# Nanobody mutations against ATP synthase subunit delta

An asparagine in a short loop between helices marks this site on ATP synthase subunit delta from Winkia. The binder is a nanobody, numbered sequentially along its chain. Binding is never measured here: every structure and outcome comes from a prediction model.

Target sequence: MRASSAATREAGRKVLKDGVPSAWQQMQDVASDLFSVADLVKQNPGLARALTDPARSAEDKVALAKDVFSEKTHPLAQAILNELVSGRFSSENDLSHALEDIASDGQFYWAASEGKLEQVAQELFNVTQLLQKERELRNALSDSSESRASRRAQLVQTLFAHAVSPQALTLLQRASAYPREGSLLATLRRYAQRASQLRDRKLVTVEAPQELEPAQLERLHNILRNRYGRDVDLNVSIVPSLIGGLRIHTSSHITDGTVRNALARTRERLAG

Starting nanobody: EVQLVESGGGLVQAGGSLRLSCVASGIGASLNFAAWYRQPPGNERDWVATILPNDTYYADSVKGRFTVSRDNAKNTLYLQMNSLEPEDTATYYCWDIRRNIWGQGTLVTVSS

In silico complex, binder last:
């Protein structure tokens, strides 16, 4: 997403965040309506073009958005759409991407309103780990020439509806149907990162050659908490080919020799 | 309850023309925000055209050959299809964008 489109998305995210206190008891409706709006825009390229046309005034685009959606859309979801269409997008697809990103935030705010944000984050992490290990399952849930987005979403329903919360199920369906940059796992990792951000936690991904014992995990957690000055969410992946060490990633692409050395020392203590 | 009924489909030779109609009925029925889609045999629905109060938009594959229009007095949406090609063979659907209501479709077959 280009810088101007990202700025417009962030303005829409602010409208959602600022509106959550007033809409707290209605967050299920807000979250559902955000995806409904995203779907209508995605399904109708003509509408998407009209709502992103740089030759139309912001007032005209907002009026169009209200005409199409306001009768059946929660006021907060409508306000978010109005903010998005009044801003600038580099392409018509960026509107639907922004709506998708904000709608996924809506699922996390809905989860928070039910006291389930930590549960939803853990469920997404667990499914991500499963899909890392299960190549055939991952491929079935990813794009293929014979698999439609709706069929992939239905497969997610069949496999996971009984195992995860409604919010996690919805996000899994979205990631399978509409992966960002063509990757189901990358989309799920973005959701995990976002859930941590909304919980004011640092997401840390650790690759290890073998499973860590619970005591090792606790000490690793404490080292990273002290390192980053805040609580952390740990994603631990087993990479059997990794020889002699741990590989640690935060948000983007950090490899820290000091952190690696501290973790090696910790591993020695945990083994003793 | 709003209903959409498409008509005007049939068999036509390549290079020919057809005019499809979609009539909206029921309390509150309107076609101010409407679209045409088509579903080729064995494939997913493809977007064809969208009509808004003051604008029309077309898929690249039909631009210049198809024209969407509306008669508000009759609550009817039209799709004028010219220079038809075998690739235009599909079931054509009318869609009410605001209500998310689809018609049952009308089949267009374009022979070589």
């Amino acid at each position: 997403m280009r810088a101007s489109s990202a700025a417009t998305r962030e303005a829409g995210r602010k409208v959602l965040k600022d509106g959550v206190p007033s809409a707290w008891q209605q967050m299920q409706d807000v979250a559902s309506d955000l995806f409904s709006v995203a779907d209508l825009v995605k399904q109708n390229p003509g509408l998407a073009r009209a709502l992103t046309d740089p030759a139309r005034s912001a007032e005209d685009k907002v009026a169009l958005a209200k005409d199409v959606f306001s009768e059946k859309t929660h006021p907060l979801a409508q306000a978010i759409l109005n903010e998005l269409v009044s801003g600038r997008f580099s392409s018509e697809n960026d509107l639907s991407h922004a709506l998708e990103d904000i709608a996924s935030d809506g699922q996390f705010y809905w989860a928070a309103s039910e006291g389930k944000l930590e549960q939803v984050a853990q469920e997404l992490f667990n499914v991500t780990q499963l899909l890392q290990k299960e190549r055939e399952l991952r491929n079935a849930l990813s794009d293929s020439s014979e698999s439609r987005a709706s069929r992939r979403a239905q497969l997610v329903q069949t496999l996971f509806a009984h195992a995860v919360s409604p919010q996690a199920l919805t996000l899994l369906q979205r990631a399978s149907a509409y992966p960002r940059e063509g990757s189901l796992l990358a989309t799920l990792r973005r959701y995990a990162q976002r859930a941590s951000q909304l919980r004011d936690r640092k997401l840390v991904t650790v690759e290890a050659p073998q499973e860590l014992e619970p005591a090792q995990l606790e000490r690793l957690h404490n080292i990273l908490r002290n390192r980053y000055g805040r609580d952390v969410d740990l994603n631990v992946s087993i990479v059997p080919s990794l020889i002699g060490g741990l590989r640690i990633h935060t948000s983007s692409h950090i490899t820290d020799g000091t952190v690696r050395n501290a973790l090696a020392r910790t591993r020695e203590r945990l083994a003793g | 309850e709003v209903q959409l009924v498409e008509s005007g489909g049939g068999l036509v030779q390549a290079g020919g023309s057809l005019r499809l109609s979609c009539v909206a009925s029921g309390i509150g029925a309107s076609l101010n925000f409407a679209a045409w889609y088509r579903q080729p045999p064995g494939n997913e629905r493809d977007w064809v055209a969208t009509i808004l109060p003051n604008d029309t938009y077309y898929a690249d594959s039909v631009k210049g050959r198809f024209t969407v229009s509306r008669d508000n007095a009759k609550n009817t949406l039209y799709l004028q299809m010219n220079s038809l090609e075998p690739e235009d063979t599909a079931t054509y659907y009318c869609w009410d964008i605001r209500r998310n209501i689809w018609g049952q479709g009308t089949l267009v077959t374009v022979s070589s």

That asparagine, target N44, starts out touching binder T50, W95 and I97. Nearby on the target are nonpolar L40, L47, L64 and V68, acidic D67 and E71, and basic R49 and R56. Each variant is compared with the template, the best design so far.

## Variant 1

Would T to I at position 50, Y to H at 57 and Y to F at 58 improve the binder? Probably not; predicted binding is far worse.

In the template's CDR2, T50 hydrogen-bonds to target N44, Y57 rests on G46, R49 and A50, and Y58's backbone bonds to R49. Isoleucine lacks threonine's hydroxyl, which may matter, but the variant has no reliable pose to examine.

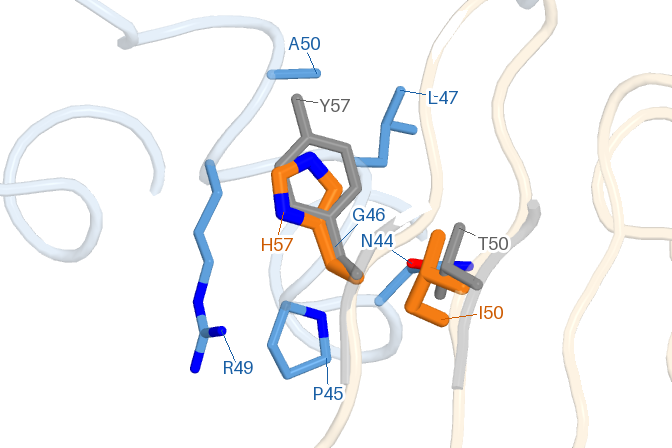
Mutations at 50 and 57 overlaid on the template's pose near target N44, G46 and R49, with old side chains gray, new ones orange and target residues blue. Here and below, any dashes link polar atoms that lie close in one sampled model; the text counts only contacts that most of the models share.

## Variant 2

Do Y to I at position 57 and R to K at 98 help or harm? They help, by prediction.

I57 touches only target G46. In CDR3, K98 keeps arginine's contacts with V68 and the D67 backbone but loses the E71 salt bridge. Framework E44 moves from target R148 to S147, and binder Y58 loses its bond to R49. These contacts do not explain the gain. Both mutations enter the template.

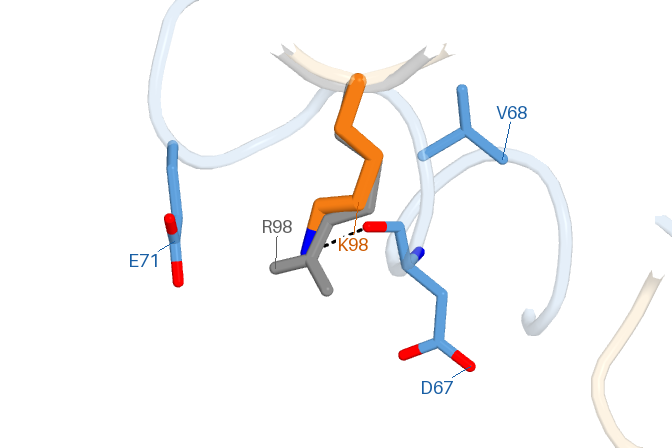
R to K at position 98, with target D67, V68 and E71.

## Variant 3

Gain, loss or no change from D to E at position 55? Essentially no predicted change.

The longer CDR2 acid keeps the salt bridge to target R56, suggesting that either length serves. Binder K98 gains a bridge to E71, while F33 loses touch with target L64. The template keeps D55.

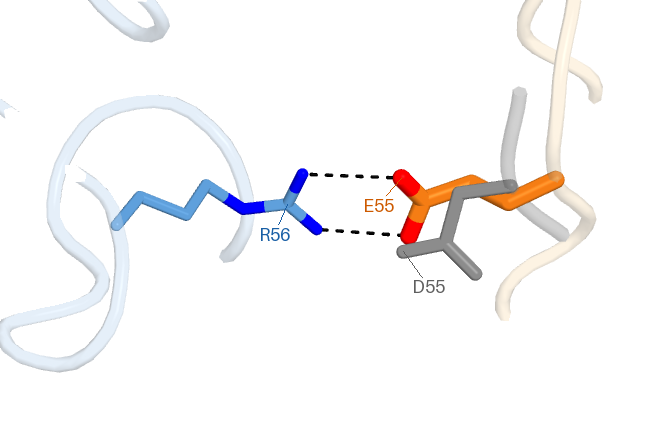
D to E at position 55, with target R56.

## Variant 4

Would the binder bind better or worse after I to F at position 97? Better, the model predicts.

In CDR3, I97 touches only target L40, whereas F97 reaches L40, L47 and V68. The larger ring probably fills this nonpolar patch more completely. F97 joins the template.

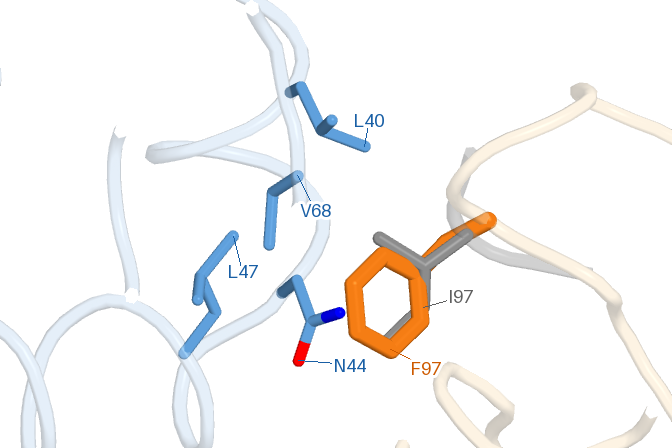
I to F at position 97, with target L40, N44, L47 and V68.

## Variant 5

Would D to E at position 55, T to P at 56 and F to L at 97 make a better binder? Probably not; it is predicted to be far worse.

L97 touches target N44 and L47 but gives up L40 and V68. Position 56 has no steady contact before or after, yet the bridge from 55 to target R56 disappears. Since E55 alone keeps that bridge, proline may be distorting CDR2.

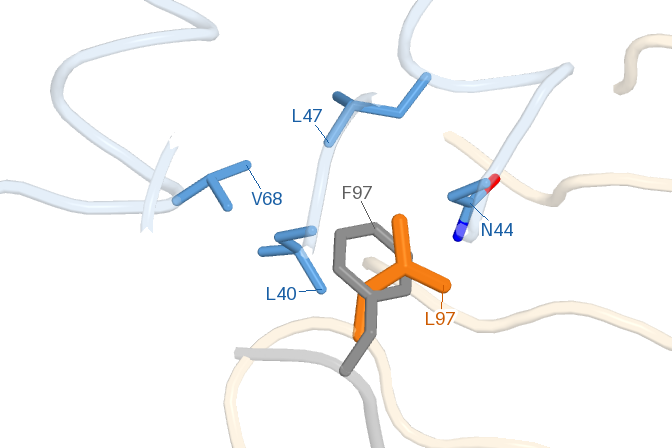
F to L at position 97, with target L40, N44, L47 and V68.

## Variant 6

Do S to N at position 30, F to P at 33 and I to Y at 57 help or harm? They harm predicted binding.

In CDR1, position 30 makes no steady contact either way, and P33 only grazes target D67 and V68, where F33 lies against both. Losing that ring may outweigh Y57's regained contacts with R49 and A50.

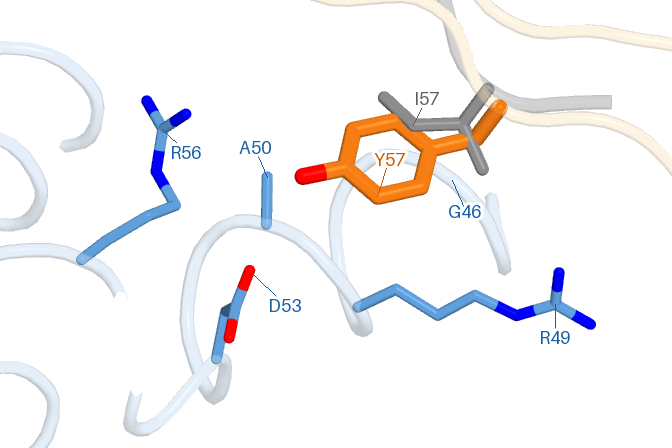
I to Y at position 57, with target G46, R49, A50 and R56.

## Variant 7

Gain, loss or no change from T to P at position 56, I to Y at 57 and F to I at 97? A large predicted loss.

Y57 adds packing and a hydrogen bond to target R56, but I97 touches L40 and N44, abandoning L47 and V68. This reverses an earlier gain, though P56, still without steady contact, may contribute.

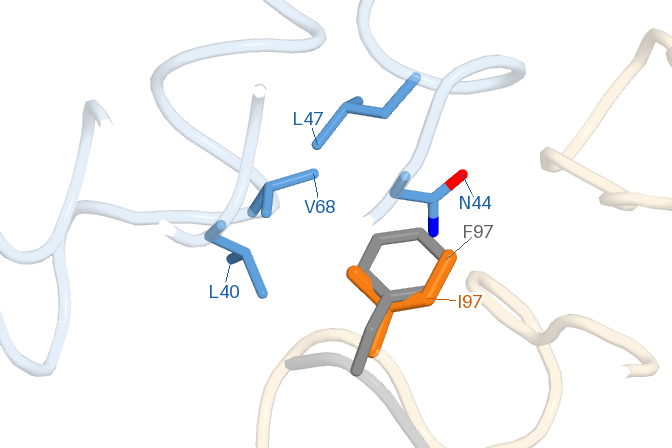
F to I at position 97, with target L40, N44, L47 and V68.

## Variant 8

Would binding be better or worse after F to Y at position 97 and K to G at 98? Far worse, according to the model.

No dependable pose emerges. Tyrosine adds a hydroxyl to a ring that sits among nonpolar target residues, and glycine strips the side chain from a residue bonded to the target's D67 backbone. Either could be costly.

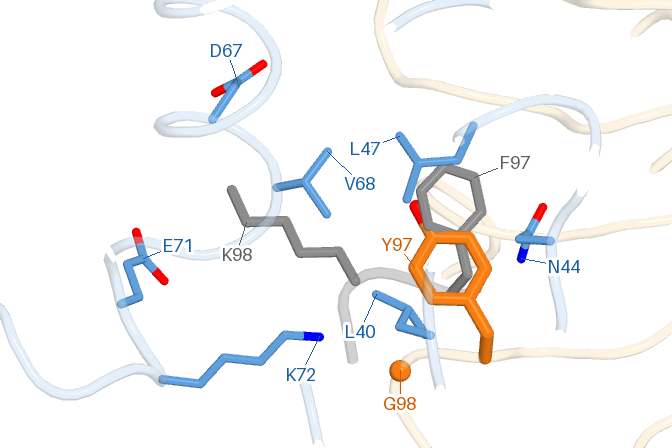
F to Y at position 97 and K to G at 98, with target L40, L47, D67 and V68.

## Variant 9

Would F to D at position 33, I to V at 57 and F to Y at 97 improve the binder? Probably not; the prediction is much worse.

The pose shifts. D33 puts a negative charge beside target D67, where repulsion is likely. Y97 keeps only V68 of its three partners, while V57 still touches G46.

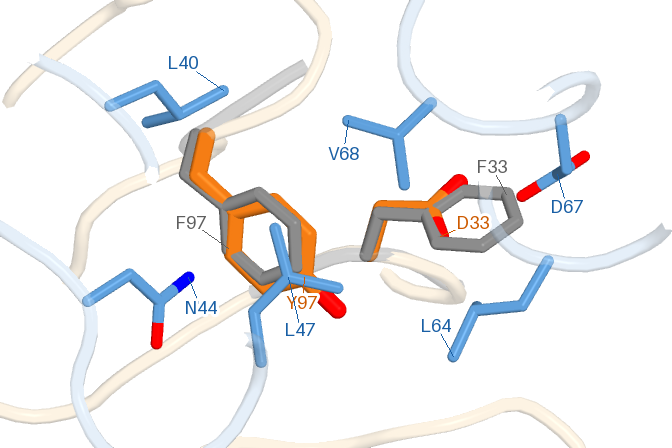
F to D at position 33 and F to Y at 97, with target L40, L47, D67 and V68.

## Variant 10

Do T to V at position 50, I to Y at 57 and F to Y at 97 help or harm? They harm predicted binding greatly.

Valine resembles threonine in shape but cannot keep its hydrogen bond to target N44, and Y97 loses L40. Y57 moves from G46 to R49, A50 and D53, bonding to the last, which apparently fails to compensate.

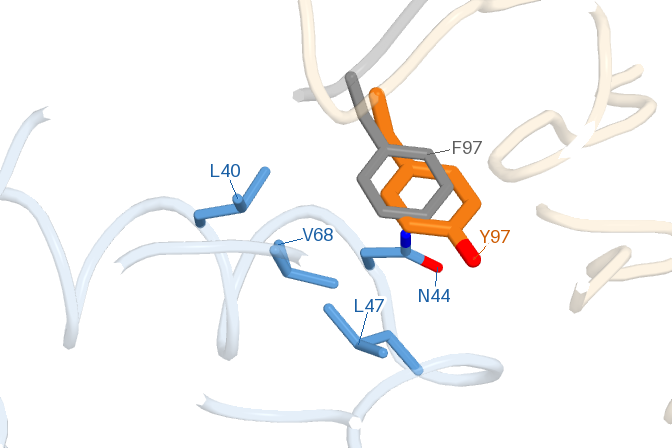
F to Y at position 97, with target L40, N44, L47 and V68.

## Variant 11

Gain, loss or no change from F to A at position 33 and K to A at 98? A large computed loss.

Both alanines merely brush target V68. The ring's packing on D67 and V68 is gone, as is the bond from 98 to the D67 backbone. Methyl groups seem too short to cover this helix.

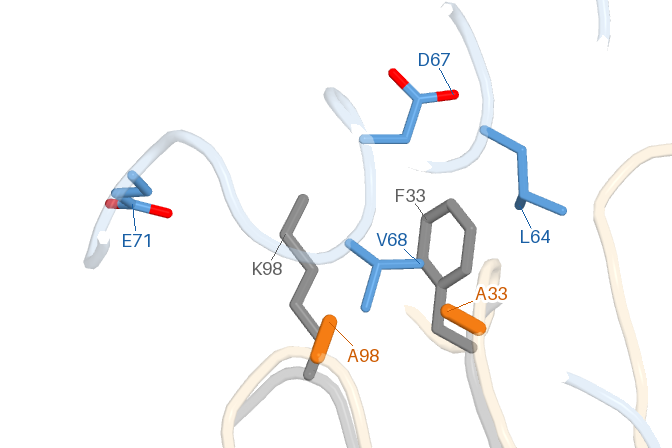
Alanine mutations at positions 33 and 98, with target L64, D67, V68 and E71.

## Variant 12

Would binding be better or worse after Y to P at position 58 and F to D at 97? Worse, the model suggests.

Position 58 hardly touches target R49 either way. D97 leaves the nonpolar patch for a salt bridge with K72, and binder F33 moves onto L40, N44 and L47. The shifted pose loses the hydrogen bonds from T50 and K98, probably more than one bridge repays.

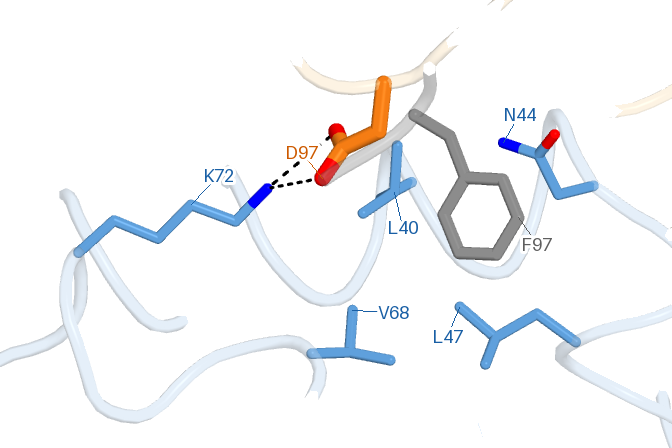
F to D at position 97, with target L40, L47, V68 and K72.

## Variant 13

Would F to V at position 33, I to L at 57 and K to R at 98 make a better binder? Probably not; it is predicted to be far worse.

The pose is too uncertain to show what replaces the contacts with target G46, D67 and V68. R98 fits the starting design, so losing the ring at 33 is a likelier, though unproven, cause.

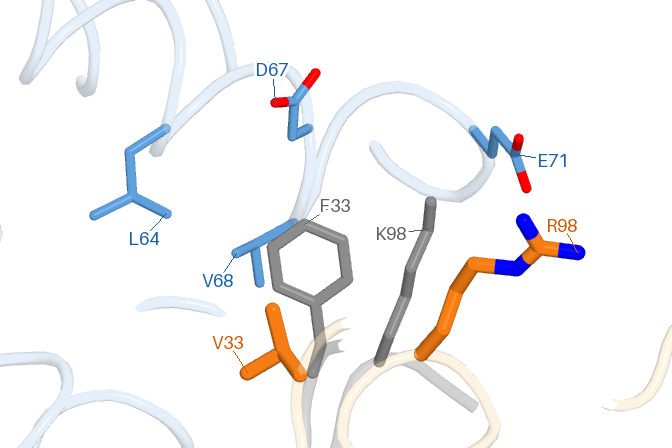
F to V at position 33 and K to R at 98, overlaid on the template's pose near target D67 and V68.

## Variant 14

Do N to T at position 32, F to Y at 33 and W to N at 95 help or harm? They help predicted binding.

Y33 keeps the packing on target D67 and V68, adds L64 and hydrogen-bonds to D67. In CDR3, N95 gives up tryptophan's contacts with L40 and Q43, while framework Y37 now leans on Q43. Position 32 has no steady contact either way. A hydroxyl plausibly suits the acidic neighbor, but no mutation is isolated. All three enter the template.

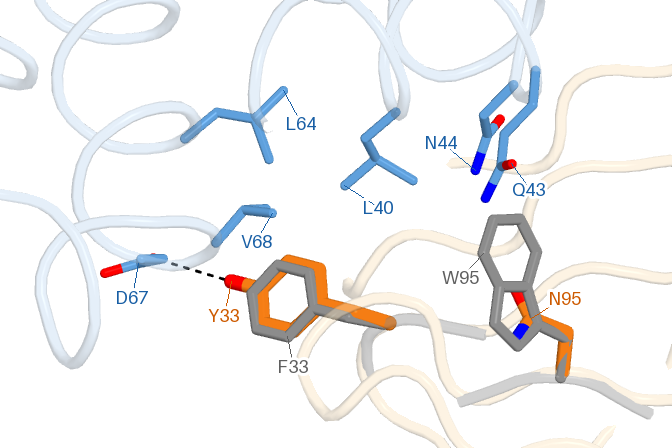
F to Y at position 33 and W to N at 95, with target L40, Q43, L64 and D67.

## Variant 15

Gain, loss or no change from K to L at position 98? A large predicted loss.

K98 bonds to the target's D67 backbone, lies against V68 and bonds through its own backbone to K72. L98 only skims L40 and V68, and binder Y33 loses its bond to D67. A new bridge from binder D60 to target R49 is not enough. Position 98 seems to need a long side chain that donates hydrogen bonds.

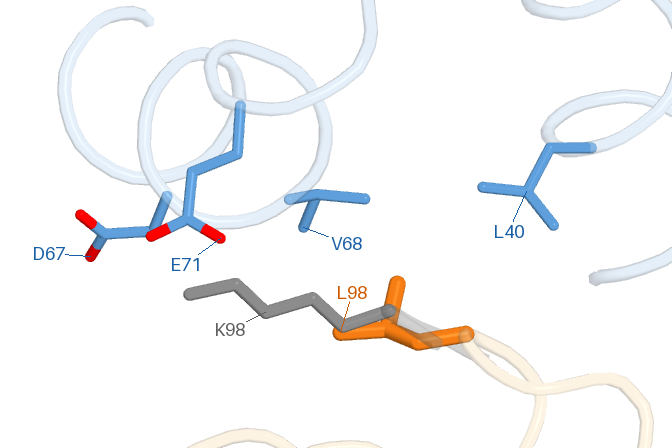
K to L at position 98, with target L40, D67, V68 and E71.

## Variant 16

Would binding be better or worse after I to Y at position 57? Neither; it is predicted to be similar.

Y57 keeps target G46, adds R49 and A50, and hydrogen-bonds to R56. These extra contacts bring no clear benefit, so the template keeps I57.

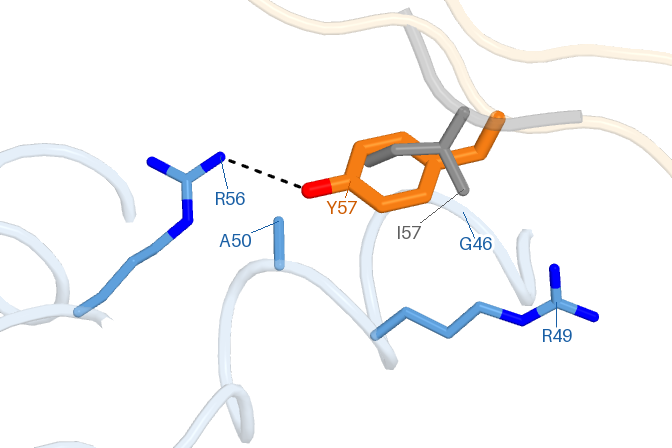
I to Y at position 57, with target G46, R49, A50 and R56.

## What this target wants

The best design is variant 14, with a confidently modelled interface and predicted binding far better than the start. It carries T32, Y33, N95, I57, F97 and K98.

Final nanobody: EVQLVESGGGLVQAGGSLRLSCVASGIGASLTYAAWYRQPPGNERDWVATILPNDTIYADSVKGRFTVSRDNAKNTLYLQMNSLEPEDTATYYCNDFKRNIWGQGTLVTVSS

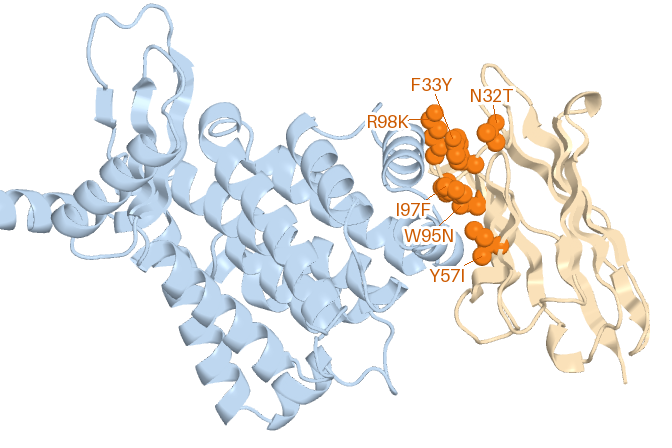
The final complex, with the target pale blue, the binder pale orange and side chains that differ from the start as orange spheres.

The predictions favor phenylalanine at binder position 97, covering target L40, L47 and V68, and lysine at 98, bonding to the D67 backbone. Both have support from single mutations. They also favor an aromatic ring at 33 against D67 and V68, with tyrosine in the best design, and T50's hydroxyl toward N44, though that evidence comes from combined mutations.

Position 55 accepts either acid opposite target R56, and 57 accepts isoleucine or tyrosine. Binder Y37, W47 and L52 rest on target Q43, the P45 to R49 stretch and L64 respectively, but go untested.

The predictions argue against leucine at 98. Less directly, they disfavor glycine or alanine there, small or acidic residues at 33, aliphatic or polar replacements for F97, nonpolar residues at 50, and proline at 56 or 58.